Student: The target is an SCP2 domain-containing protein from Nitrososphaerota, possibly just one domain of it: MVNKSLSALRELVALASEKPLIKMRTARMVKTFQFKPSDSPPYYLQIVNGVLKVGEGEATNPVATIIATDEDLAGIIKGNVDPVQLFFAGRVKVQGSLFDAQELATILRDAAR

The starting binder is a 115-residue nanobody, numbered sequentially rather than by an antibody scheme: EVQLVESGGGLVQAGESLRLSCAASGSIFPLIFTGWYRQPPGKQREGVAAILGSTSIYYAESVKGRFAISKANAKNTVYLQMNSLRPEDTAVYYCKVDDDESEYWGQGTQVTVSS

Which site are we looking at?

Tutor: It comprises target residues V84, Q85, F87, F88, L98, F99, D100 and Q102 in helices, and D82, G96 and S97 in loops. However plausible they look, all the structures and binding effects here are computed, not measured. The starting nanobody, our current lead, has no reliable docked position, so it has no contacts to assign.

Student: Is the mutant with Y58→W + E101→L, in CDR2 and CDR3, predicted to bind more strongly?

Tutor: No, it appears to bind more weakly. Both changes add hydrophobic surface, but the placement stays uncertain and offers no explanation.

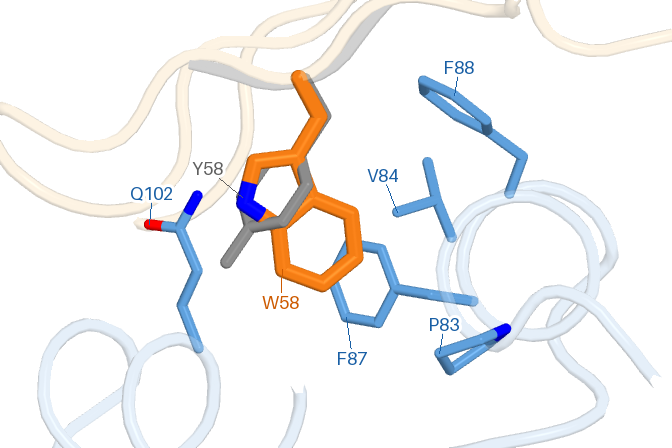
Y58→W near target V84, F87 and F88, with the old side chain gray, the new one orange and target residues blue. These views use one predicted model apiece and draw its polar contacts as dashes; the text follows the consensus of the predictions, so the two can differ.

Student: Does A50→S, in CDR2 of the starting nanobody, make it a weaker binder in the model?

Tutor: Yes, weaker. Serine adds a hydroxyl, but without a dependable pose we can't say what that group meets.

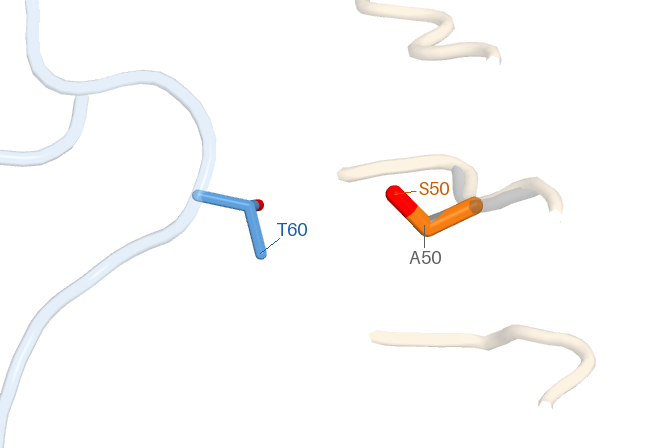
A50→S with target T60.

Student: Would swapping the current lead for F33→W + Y58→F + D100→E, one change in each CDR, improve predicted binding?

Tutor: No, it's a setback. The complex is still unresolved, and no single change can be blamed.

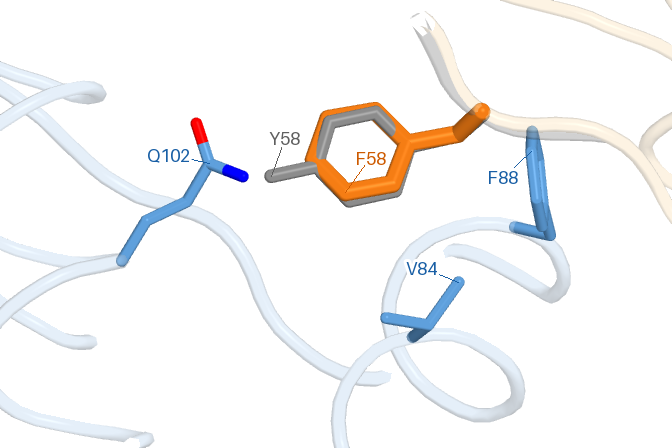
Y58→F with target V84, F88 and Q102.

Student: What's the predicted verdict on L52→F, in CDR2, where the leucine has no known partner?

Tutor: Very favourable: binding improves greatly, and this becomes the current lead. A confident pose emerges, with binder F52 against target V84 and Q102. The broad ring probably fills space that leucine cannot, helping the nanobody settle into one orientation.

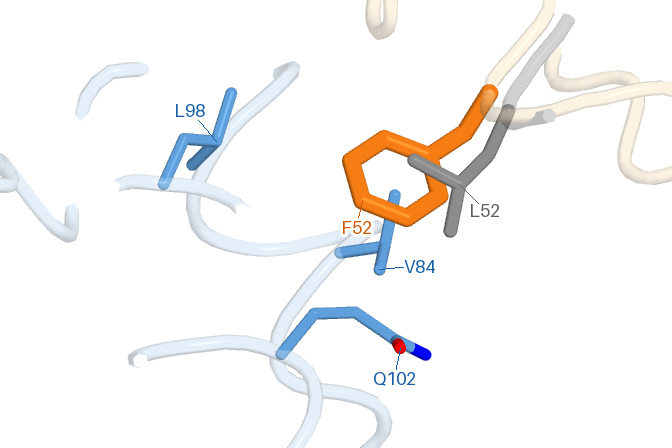
L52→F with target V84, L98 and Q102.

Student: In that pose, binder Y58 hydrogen-bonds to target D82 and lies against D82, V84, Q85 and F88. Does Y58→F improve modelled recognition?

Tutor: No, recognition worsens. The ring keeps target V84, Q85 and F88 but loses D82 entirely. That suggests the tyrosine hydroxyl is valuable as a hydrogen-bond donor to the carboxylate.

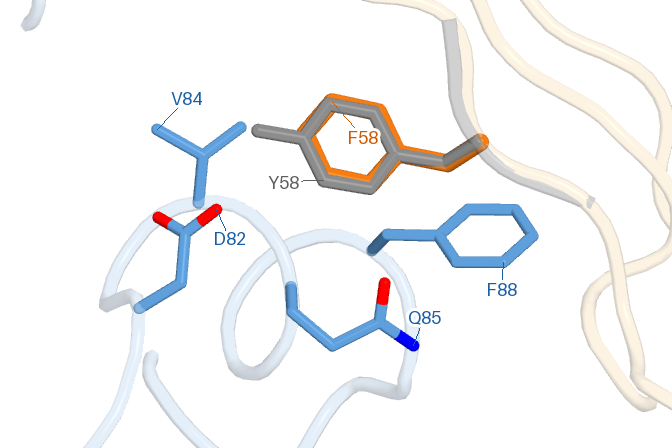
Y58→F with target D82, V84, Q85 and F88.

Student: Binder D98, in CDR3, only grazes target F87 and L98. Is D98→P predicted to bind more strongly?

Tutor: No, far more weakly, and the pose becomes uncertain. Such light contacts hardly explain that. Proline restricts the backbone and lacks an amide hydrogen, so it may distort CDR3.

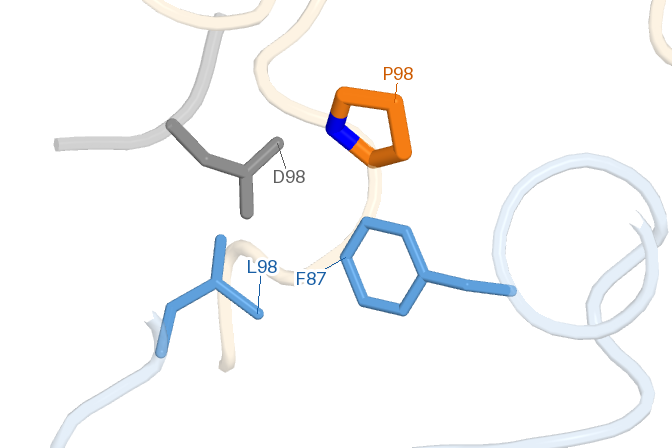
D98→P with target F87 and L98.

Student: Binder F33, in CDR1, rests against target F87 and F88. Does F33→W weaken predicted binding?

Tutor: Yes, greatly, and no clear binding mode remains. The larger indole may not fit beside those two rings.

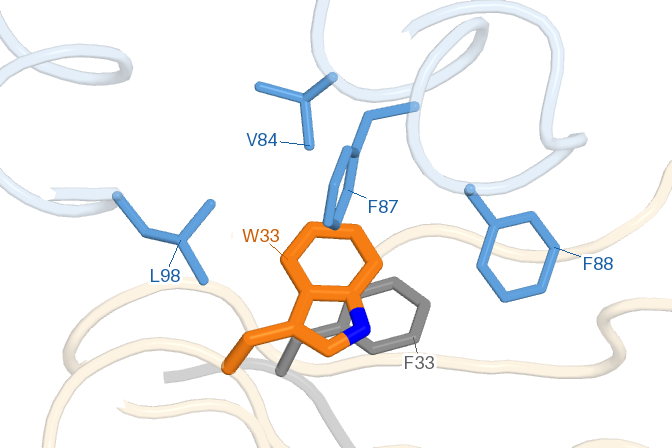
F33→W with target V84, F87, F88 and L98.

Student: Take binder Y58 again, with its hydrogen bond and packing, and the lightly touching binder D98. Would Y58→K + D98→G be a predicted improvement on the current lead?

Tutor: No, a major setback, with no trustworthy pose. Lysine could in principle pair with target D82, but it gives up the ring, while glycine may loosen CDR3. Either or both could be responsible.

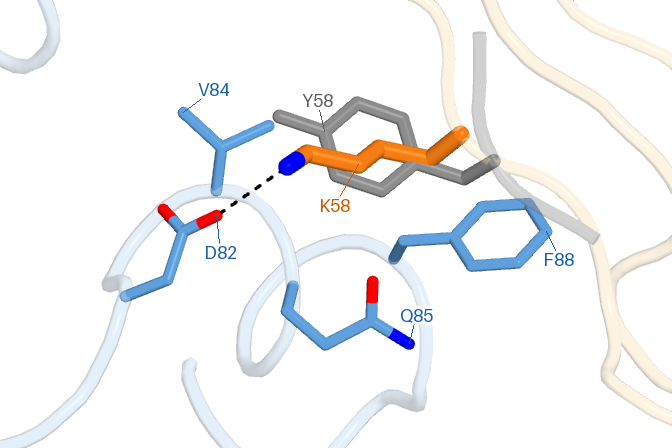
Y58→K with target D82, V84, Q85 and F88.

Student: Binder D100, in CDR3, touches and hydrogen-bonds to target S97. It also bonds to the backbone of target L98 and F99, including a backbone-to-backbone link with L98. What's the computed verdict on D100→A?

Tutor: Unfavourable, with weaker binding. Of those contacts, only the backbone-to-backbone link survives, although binder D98 now packs against target L98. The carboxylate probably caps the exposed amides at the start of that target helix, which a methyl group cannot do.

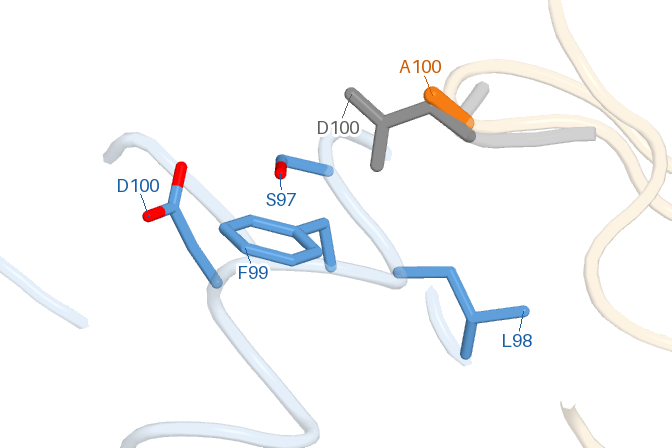
D100→A with target S97, L98, F99 and D100.

Student: Back to binder F33 and its partners, target F87 and F88. Does F33→L give better predicted recognition?

Tutor: No, it's much worse, and the placement is no longer reliable. Since tryptophan also fares badly, hydrophobicity alone seems insufficient. The site apparently suits phenylalanine's size and flat shape.

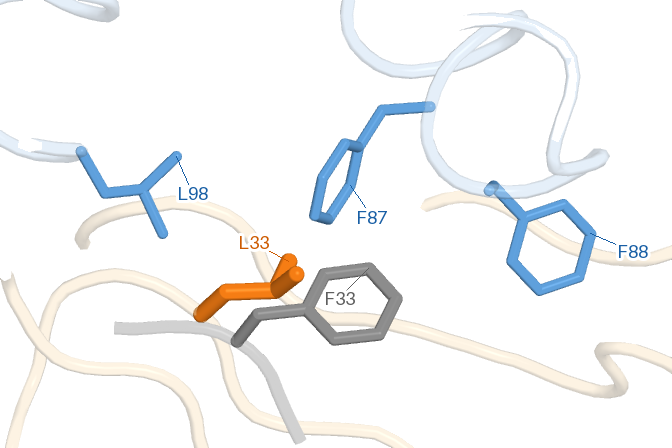
F33→L with target F87, F88 and L98.

Student: Binder S54 and S56, in CDR2, make no lasting contact with the target. Is S54→G + S56→R predicted to bind more strongly?

Tutor: Yes, it appears to, and it becomes the current lead. Binder R56 forms a salt bridge with target D82, while G54 stays out of contact. The charge pairing is a plausible reason, but glycine may also ease the loop's turn, and neither change appears alone.

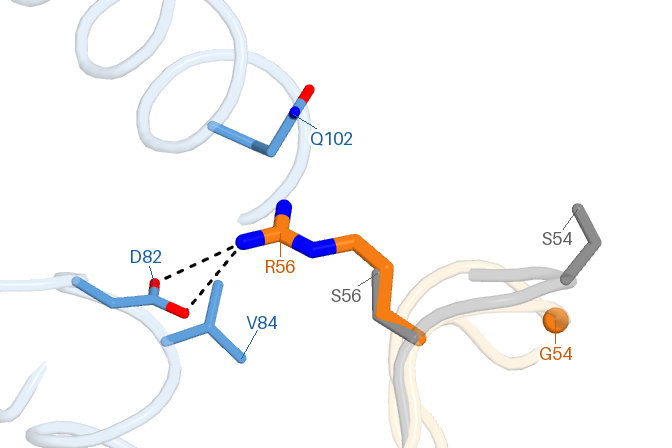
S54→G + S56→R with target D82, V84 and Q102.

Student: Binder F52 packs against target V84 and Q102, and binder E101 skims target G96 and S97. Does F52→Y + E101→Q weaken modelled binding?

Tutor: No, it's essentially unchanged, so the current lead stays. Binder Y52 keeps target V84 and hydrogen-bonds to Q102. Binder Q101 makes the same faint contacts, and binder D100 gains packing against target F99. Either ring seems acceptable at 52, though the two changes could offset each other.

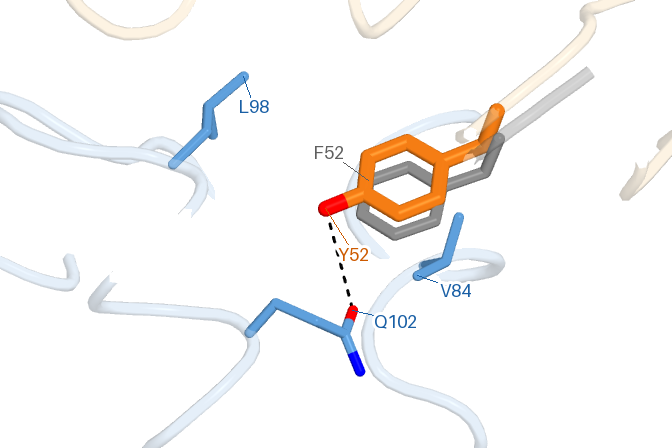
F52→Y with target V84, L98 and Q102.

Student: Binder I32, in CDR1, sits against target L98 and F99. Binder R56 pairs with target D82, and binder Y59 brushes target F88. Would I32→S + R56→K + Y59→D improve on the current lead in the predictions?

Tutor: No, it's a large step back, leaving no dependable pose. Serine removes hydrophobic bulk, lysine alters the charged group's reach, and aspartate puts a charge near an aromatic ring. We can't separate their effects.

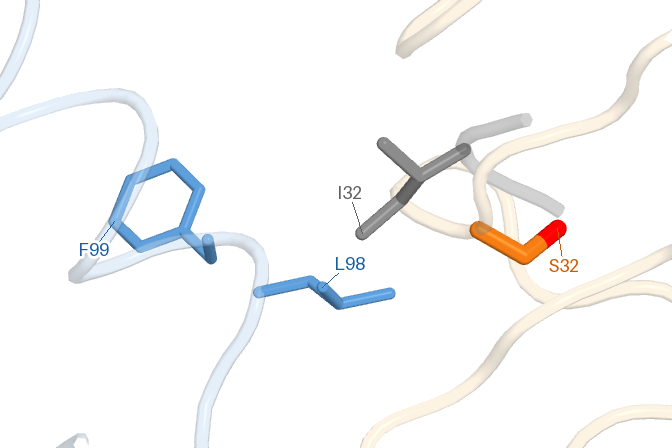
I32→S with target L98 and F99.

Student: Besides I32 on target L98 and F99, the binder has D99 just reaching target L98, and E101 just reaching G96 and S97. What's the predicted verdict on I32→T + D99→S + E101→L?

Tutor: Strongly unfavourable, with much weaker binding. Binder T32 keeps target L98 but loses F99, and binder S99 and L101 make no steady contact. Binder D98 also leaves target F87, and binder D100 loses its bonds to the target L98 backbone. A smaller residue at 32 and a shifted CDR3 may both contribute.

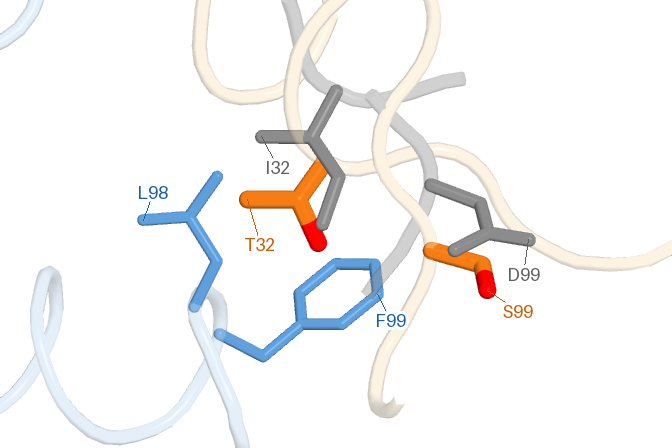
I32→T + D99→S with target L98 and F99.

Student: Binder Y58 spans target D82, V84, Q85 and F88, while binder Y59 and D99 lightly touch target F88 and L98 respectively. Does Y58→D + Y59→F + D99→E improve computed recognition?

Tutor: No, recognition worsens. Binder D58 retains only target F88, while binder F59 and E99 keep their marginal contacts. Target F87 gains binder F52 but loses binder D98. Losing tyrosine's ring and hydroxyl, and bringing a negative charge near target D82, is a likely cause, though it isn't isolated.

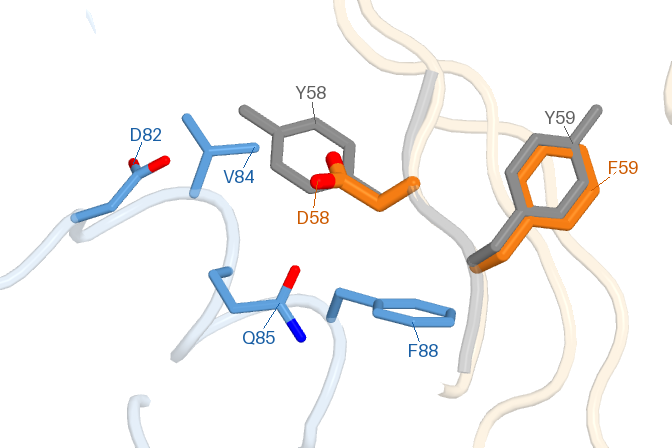
Y58→D + Y59→F with target D82, V84, Q85 and F88.

Student: Binder P30 and T34, in CDR1, and I57, in CDR2, have no persistent target contacts. Is P30→S + T34→L + I57→L predicted to bind more strongly?

Tutor: Yes, it appears stronger, and it becomes the current lead. None of the new residues touches the target steadily either, so contacts don't explain the gain. The changes might help position neighbouring side chains.

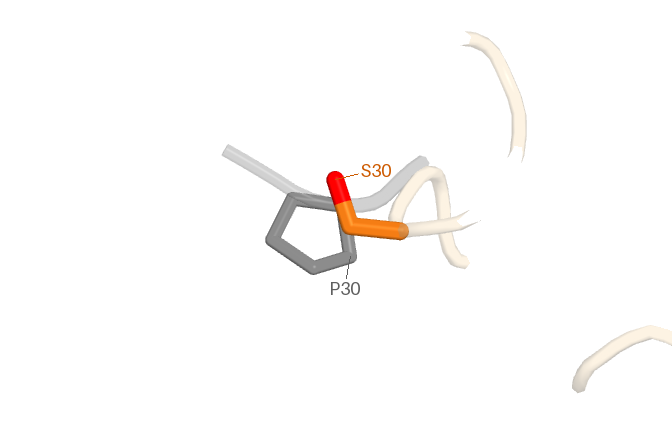
P30→S, with no target residue near enough to be drawn.

Student: Which design comes out best overall?

Tutor: That one, carrying P30→S + T34→L + L52→F + S54→G + S56→R + I57→L. It has a confident interface and far better predicted binding than the start: EVQLVESGGGLVQAGESLRLSCAASGSIFSLIFLGWYRQPPGKQREGVAAIFGGTRLYYAESVKGRFAISKANAKNTVYLQMNSLRPEDTAVYYCKVDDDESEYWGQGTQVTVSS

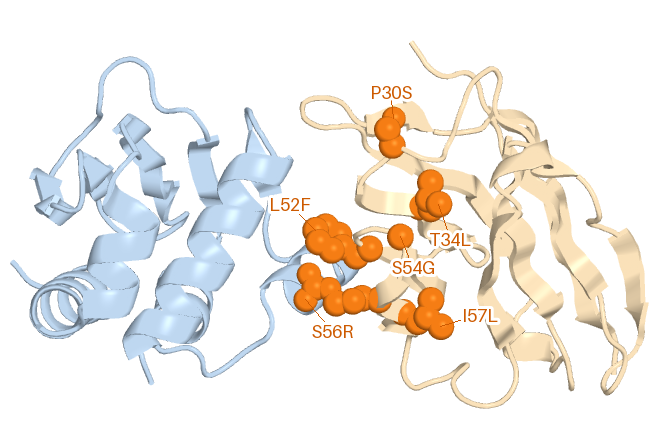
The whole final complex, with the target pale blue, the binder pale orange and side chains that differ from the start as orange spheres.

Student: So what does this target want from a binder?

Tutor: The predictions favour close-fitting rings over its hydrophobic patch. Binder position 52 wants an aromatic against target V84 and Q102, with phenylalanine giving the clearest gain and tyrosine apparently tolerated. Position 33 wants phenylalanine against target F87 and F88. Position 58 wants tyrosine, which both packs and hydrogen-bonds to target D82. Isoleucine at 32 covers target L98 and F99, and both mutants with a small polar residue there fare badly, though each carries other changes.

In CDR3, they favour aspartate at binder position 100, bonding to target S97 and the L98 and F99 backbone. Binder D98 and E101 add packing against target F87 and G96 respectively. Around target F88, binder A50 packs against the residue and framework Y37 hydrogen-bonds to its backbone. Arginine at 56 is reasonable but less certain, since it arrives alongside another change and its salt bridge isn't among the best design's contacts.

The predictions argue against leucine or tryptophan at binder position 33, losing the hydroxyl at 58, and removing the carboxylate at 100. They also disfavour proline at 98, a reminder that even a lightly touching residue can matter.